A phenylalanine on one strand of the Ig-like V-type domain of rat CEACAM3 sat in a ring of side chains from the starting nanobody, reached by the framework and all three CDR loops. Every structure here was predicted, and every outcome was computed from those structures rather than measured.

The target: LLTIDPVPRHAAKGESVLLQVRNLPEDLRMFIWFKSVYTSQIFKIAEYSRAINYVFRGPAHSGRETVYTNGSLLLQDATEKDTGLYTLQIIYRNFKIETAHVQVSVHT

The starting nanobody: EVQLVESGGGLVQPGRSLTLSCAASGFAVSSYMMGWYRQAPGKQRELVAAIQGGKIHYADSVKGRFTISRDNAKNSIYLQMNSLRPEDTALYYCAALDELRAQFYWGQGTQVTVSS

Predicted complex (target, then binder):
Amino acid sequence: LLTIDPVPRHAAKGESVLLQVRNLPEDLRMFIWFKSVYTSQIFKIAEYSRAINYVFRGPAHSGRETVYTNGSLLLQDATEKDTGLYTLQIIYRNFKIETAHVQVSVHT
Amino acid sequence: EVQLVESGGGLVQPGRSLTLSCAASGFAVSSYMMGWYRQAPGKQRELVAAIQGGKIHYADSVKGRFTISRDNAKNSIYLQMNSLRPEDTALYYCAALDELRAQFYWGQGTQVTVSS
Repeated sequence: LLTIDPVPRHAAKGESVLLQVRNLPEDLRMFIWFKSVYTSQIFKIAEYSRAINYVFRGPAHSGRETVYTNGSLLLQDATEKDTGLYTLQIIYRNFKIETAHVQVSVHT
Repeated sequence: EVQLVESGGGLVQPGRSLTLSCAASGFAVSSYMMGWYRQAPGKQRELVAAIQGGKIHYADSVKGRFTISRDNAKNSIYLQMNSLRPEDTALYYCAALDELRAQFYWGQGTQVTVSS
């Protein structure tokens, strides 16, 4: 059962936020993080390919994000601009897609 | 540059057929996973059919009614949709997956509406 929890749930400006993923599926081909509820290419932060075990940066990558192979996303030096919904999209071996959303909240 | 352009959507009555086409450019359709996905309003985008190499996958809801095919000479894929139902109403997207770069590419979609 896939879950995503922001750590901390409410961050101060300058803090790091970990979008902590648990139970990433074993049968995934890849996953993609988006800075949006929408999964358009312009919002892509990064994507992971299991076949080559590598993380590629997307157009929305700010240089402050780290993606781990368990699916988790670390955002360093958060600002109010980082507040919003983030989306993890999983592509399974059979090409089915699953999406999950998580809220990042950054305050002054 | 990778581009995918869907066509063939429209308004049809239940029980009728449509053929969707997707013309690809910037890559060879034989080199990537190619697929059709659909999204109804308020729902998540879901797999309809995928083709990679010699293997084909279908969603359970369309098995026996829809057929995906690939034409390497025209650099295109198709979705033959038979026995259409109102539940098939959605925006249909052509997709390509470059597994080496872990990159999904999407077209803009073509609307299929099935209603009396």

Numbered sequentially along each chain, not by an antibody scheme, that target residue was Phe95. The binder's Met33, Leu47, Ala50, Gln52, His57 and Leu97 surrounded it, and Tyr37 hydrogen-bonded to its backbone. A script made replacements in the best design so far, called the template.

The first variant combined M33V in CDR1 with Q103R in CDR3. Met33 had rested on target Phe95, and Gln103 had hydrogen-bonded to target Gln41 and Lys44. The variant heavily underperformed in silico, with no reliable binding arrangement. Lost packing or a positive charge near Lys44 could have been responsible.

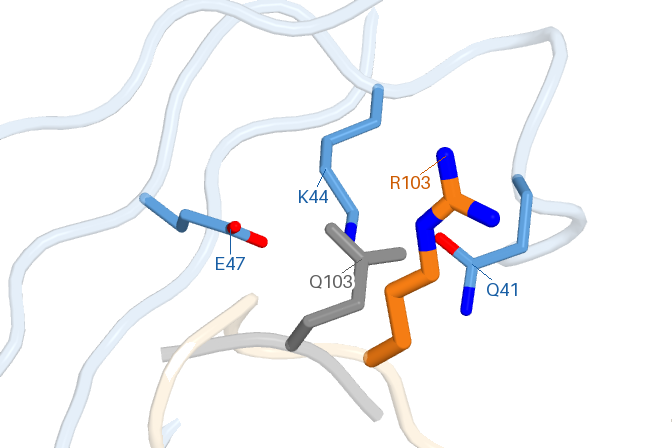
Q103R with the old side chain in gray, the new one in orange, and target Gln41, Lys44 and Glu47 in blue. Dashes in these pictures mark polar contacts in a single prediction; some don't hold up in repeat predictions, and the text doesn't count them.

R101D and A102I changed neighbors in CDR3. Arg101 had only grazed target Glu47 and Phe56, while Ala102 lay against Glu47. The modelled interaction got stronger, and this became the template. Asp101 formed a salt bridge with target Arg29, taking over from binder Glu99, and a backbone hydrogen bond to target Ser49, as did binder Leu100. Ile102 reached target Ile52 and Phe56. Charge pairing and hydrophobic packing may both have contributed.

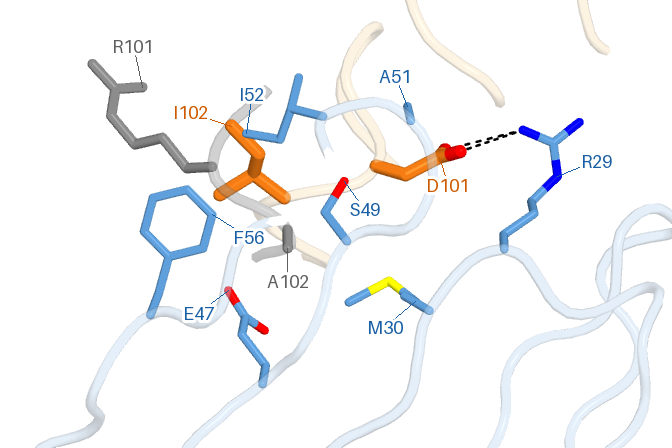
R101D and A102I among target Arg29, Ser49, Ile52 and Phe56.

Next came H57V in CDR2 with I102N. His57 had touched target Asn94 and Phe95, and Ile102 target Ile52 and Phe56. The modelled interaction became much weaker, and the nanobody could not be placed with confidence. Asparagine plausibly suited the greasy patch poorly, though either replacement could have done the damage.

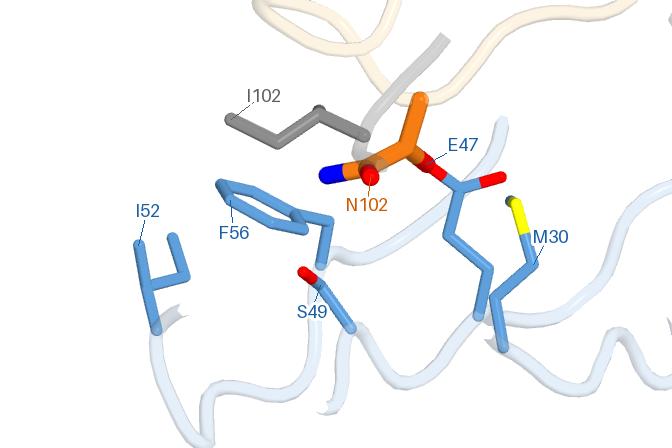
I102N beside target Ile52 and Phe56.

A50N put an amide on a small CDR2 residue that had pressed against target Phe95. It outperformed the template in silico and was carried forward. Asn50 hardly reached Phe95, and binder Gln52 and His57 lost contact with it. Elsewhere, binder Gln44 met target Thr99, binder Arg45 hydrogen-bonded to target Thr39, and binder Gln103 met target Glu47. The gain may have come from a shift in how the nanobody sat.

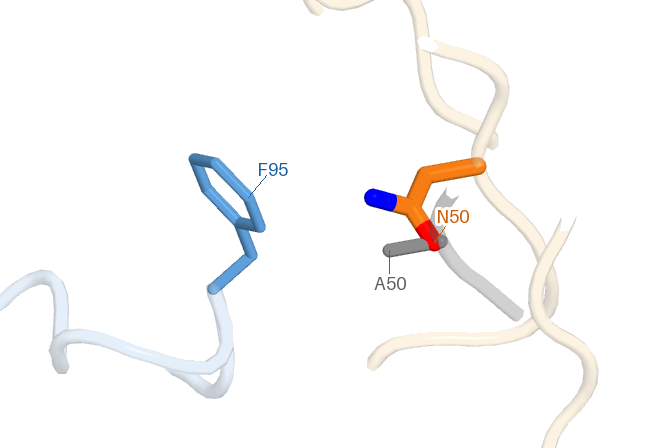
A50N next to target Phe95.

D101Q removed the charge from the aspartate that paired with target Arg29, touched Met30 and bonded through its backbone to Ser49. The modelled interaction weakened sharply. Gln101 merely brushed target Ser49 and Phe56, suggesting that a longer, neutral side chain could not anchor the loop there.

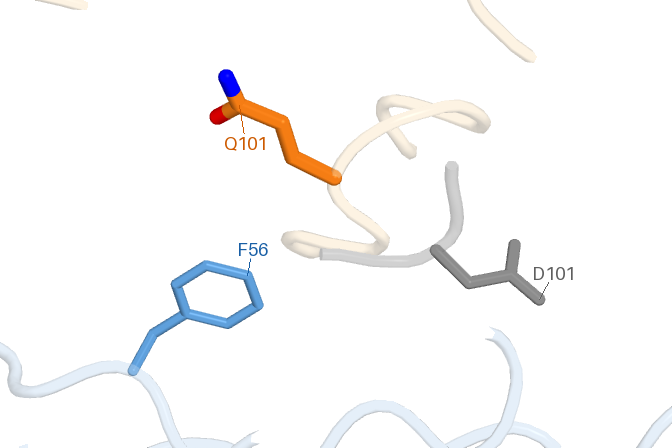
D101Q near target Phe56, with the old binder laid onto the new pose.

I102V trimmed a carbon from the isoleucine, which in this template leaned on target Phe56. The modelled interaction was essentially unchanged, and isoleucine stayed. Valine still touched Phe56, so a smaller branched hydrophobe apparently sufficed.

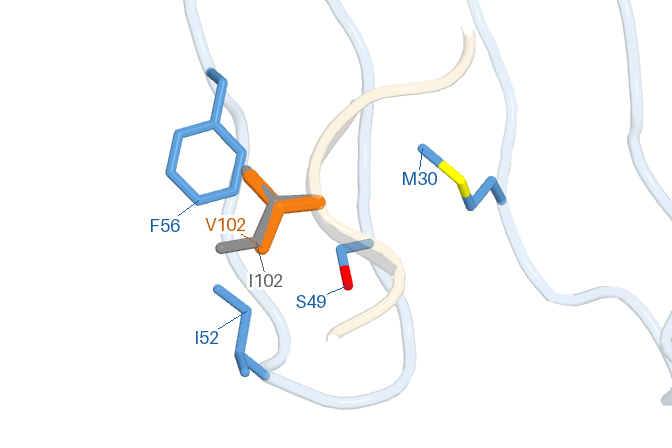
I102V with target Ile52 and Phe56.

I102W brought a double ring to that same contact with target Phe56. This variant underperformed in silico by a wide margin. Tryptophan kept the contact, but binder Tyr105 lost target Gln41 and binder Trp106 lost target Thr39. Despite new packing elsewhere, its bulk probably displaced the end of CDR3.

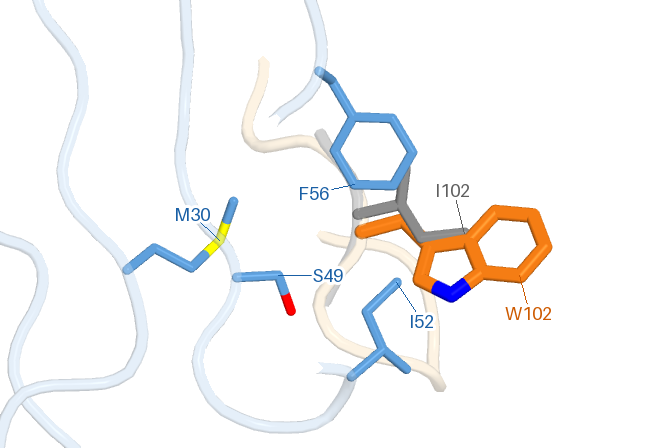
I102W amid target Met30, Ser49, Ile52 and Phe56.

F104I replaced a CDR3 ring lying across target Met30, Ile32 and Ile91, at a position whose backbone bonded to Lys44 and Glu47. The modelled interaction was far weaker. Isoleucine retained Met30 and Ile91 but lost Ile32 and the backbone bonds, as though it could not fill the hydrophobic surface well enough to seat the loop.

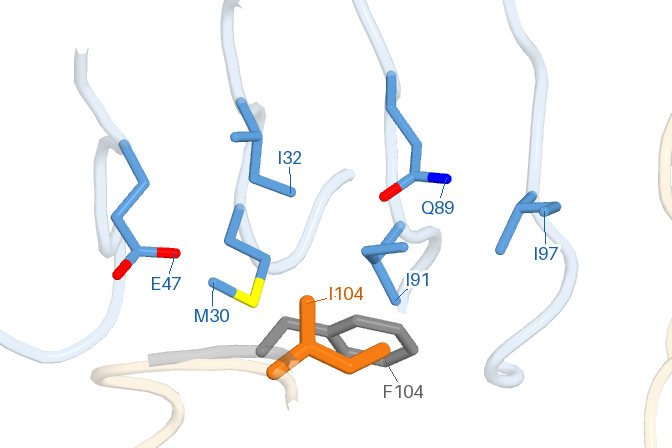
F104I against target Met30, Ile32 and Ile91.

Q103S shortened a CDR3 glutamine resting against target Glu47. The modelled interaction strengthened, and serine joined the template. Ser103 hydrogen-bonded to Glu47, probably because its short hydroxyl was well placed to donate to the carboxylate.

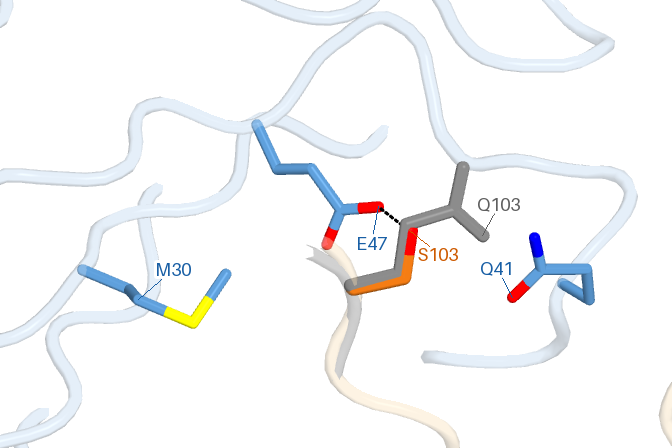
Q103S near target Met30, Gln41 and Glu47.

L97F and D101Y introduced aromatic rings into CDR3. Leu97 had touched target Met30 and Phe95, while Asp101 engaged target Arg29, Met30 and Ser49. In silico, the pair greatly underperformed. Phe97 kept its partners and added Arg29, but Tyr101 only skimmed target Phe56, and binder Ile102 left its hydrophobic patch. The missing salt bridge was a likely cause, although L97F was never tested alone.

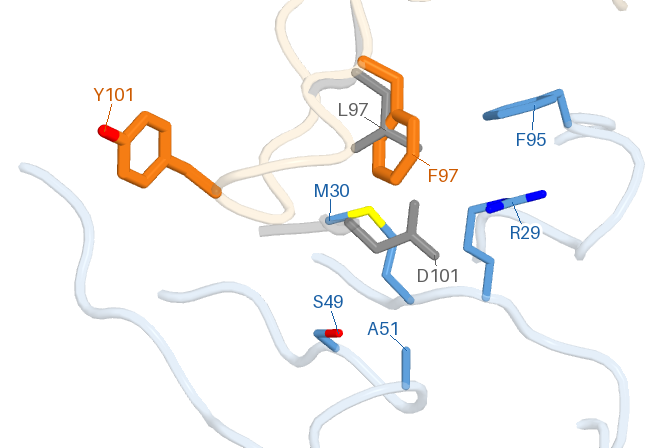
L97F and D101Y with target Arg29, Met30, Ser49 and Phe95.

Another variant joined I102N to F104I. Ile102 had covered target Ile52 and Phe56, and Phe104 target Met30, Ile32 and Ile91. The modelled interaction got much weaker, leaving no trustworthy pose. F104I had been costly alone, so asparagine's share remained unclear.

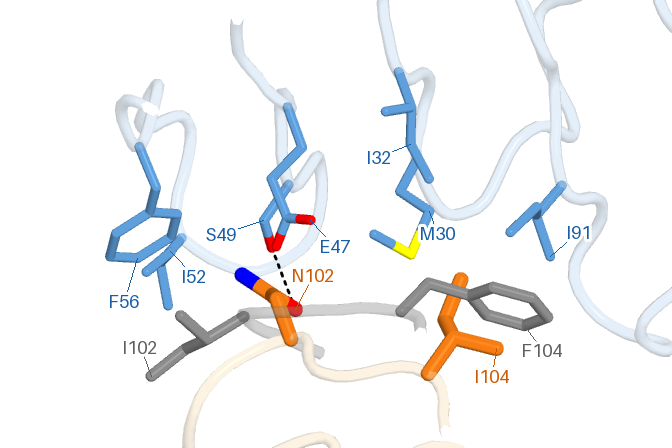
I102N and F104I among target Met30, Ile32, Ile52, Phe56 and Ile91.

Y105Q exchanged the CDR3 tyrosine lying against target Gln41 for a flexible amide. It underperformed the template in silico. Gln105 hydrogen-bonded to Gln41, but binder Arg45 and Trp106 lost target Thr39, and binder Phe104 lost target Ile32. The ring may have helped to position these other contacts.

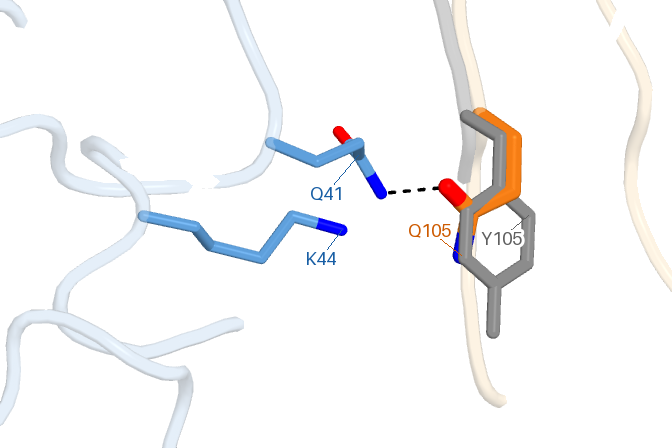
Y105Q beside target Gln41 and Lys44.

Y105F removed the hydroxyl from the same tyrosine on target Gln41. The modelled interaction held about level, and the template kept tyrosine. Phenylalanine preserved the packing, while binder Ser103 gained a hydrogen bond to target Lys44. The hydroxyl seemed dispensable.

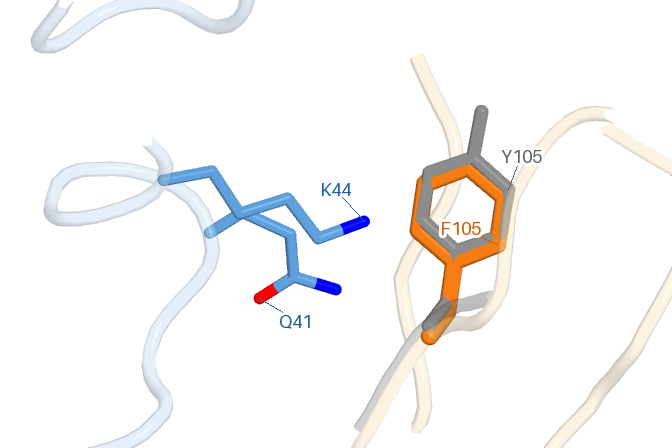
Y105F beside target Gln41 and Lys44.

F104Y added a hydroxyl to the ring on target Met30, Ile32 and Ile91. A much weaker modelled interaction followed. Tyrosine kept the backbone bonds but traded Ile32 for target Phe95, while binder Leu47 left Phe95 and binder Asp101 stopped packing against target Arg29. A polar tip was probably hard to accommodate among those hydrophobic side chains.

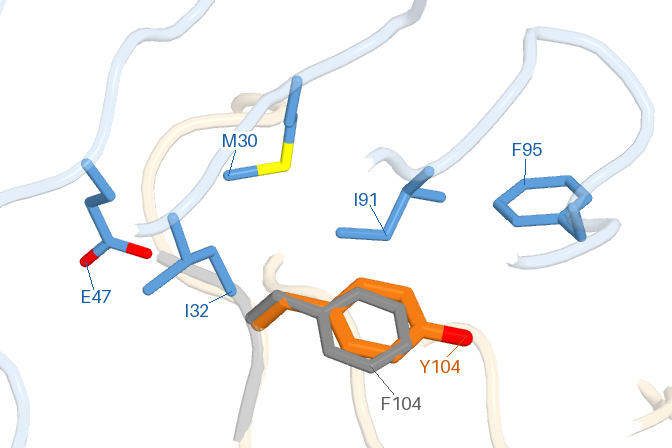
F104Y with target Met30, Ile32, Ile91 and Phe95.

I102F placed a ring where isoleucine met target Ile52 and Phe56. The variant underperformed badly in silico and yielded no dependable pose. As with tryptophan, an aromatic side chain may have been too large.

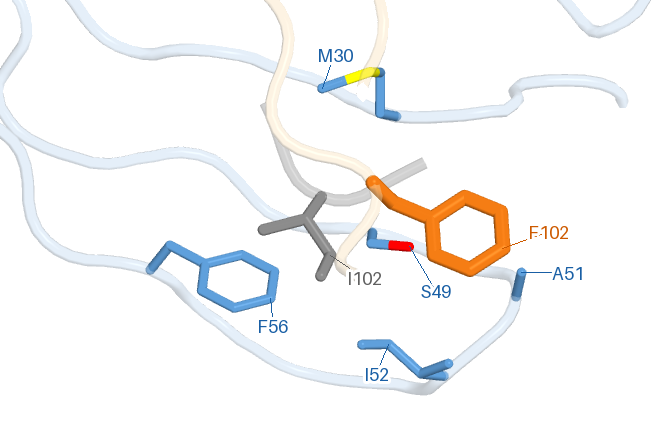
I102F near target Ala51, Ile52 and Phe56.

D101R restored the original arginine in place of the aspartate paired with target Arg29. The modelled interaction weakened greatly. Arg101 scarcely touched target Phe56, which binder Ile102 also lost. Binder Glu99 recovered its salt bridge to Arg29, apparently too little to offset losing Asp101 and introducing a like charge.

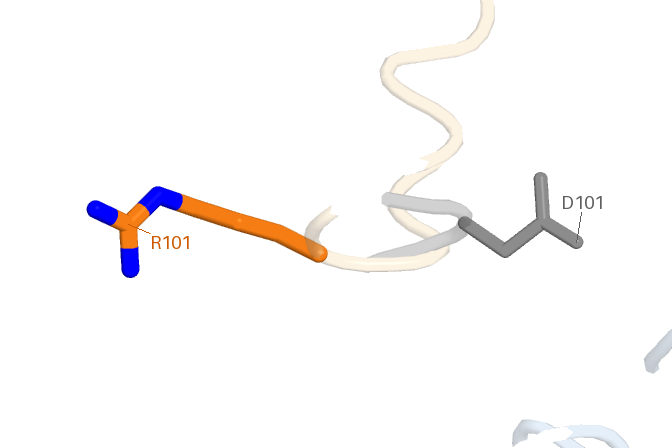
D101R with the old binder laid onto the new pose and no target residue close enough to draw.

F104D substituted a carboxylate for the ring on target Met30, Ile32 and Ile91. It severely underperformed in silico, and no pose was convincing. A short, charged side chain presumably left that surface uncovered, and target Glu47 may have repelled it.

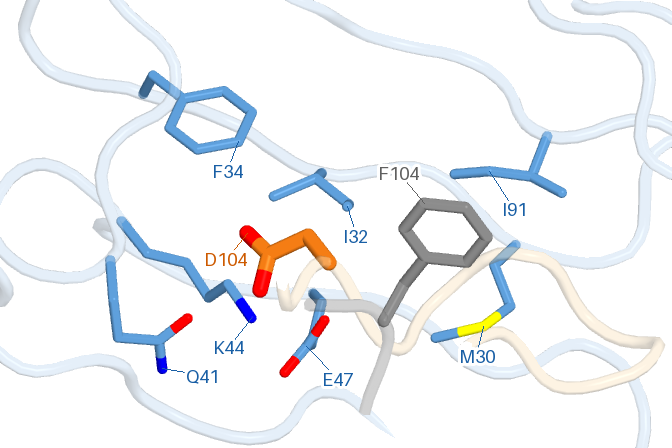
F104D laid onto the earlier design's pose, with target Met30, Ile32, Glu47 and Ile91.

The best design carried A50N, R101D, A102I and Q103S. It far outperformed the starting nanobody in silico, with a confidently predicted interface.

Its sequence: EVQLVESGGGLVQPGRSLTLSCAASGFAVSSYMMGWYRQAPGKQRELVANIQGGKIHYADSVKGRFTISRDNAKNSIYLQMNSLRPEDTALYYCAALDELDISFYWGQGTQVTVSS

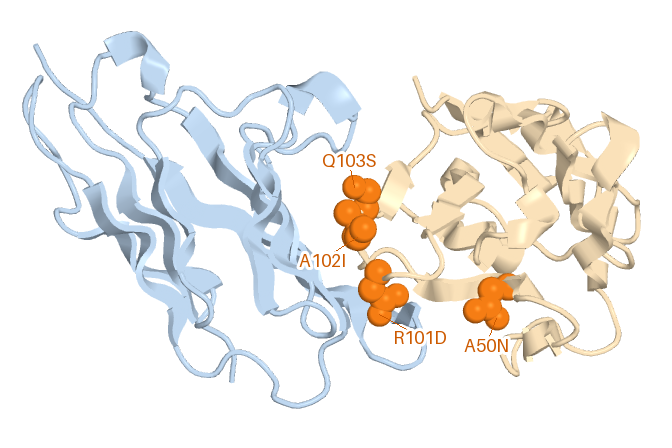
The final complex, with the target in pale blue, the binder in pale orange and the changed side chains as orange spheres.

Against this target, the predictions favored a closely fitted CDR3: aspartate at 101 for target Arg29, isoleucine or valine at 102 for the patch around target Phe56, serine at 103 for target Glu47, phenylalanine at 104 for target Met30, Ile32 and Ile91, and an aromatic ring at 105 for target Gln41. Binder Met33, Tyr37, Leu47 and Leu97 held target Phe95, while framework Gln44, Arg45 and Trp106 bonded to target Thr99, Thr39 and Gln89, respectively. Asparagine was preferred to alanine at 50 despite making little contact. The predictions disfavored losing the negative charge at 101, putting an aromatic ring at 102, swapping the ring at 105 for glutamine, and every replacement tried at 104, even tyrosine.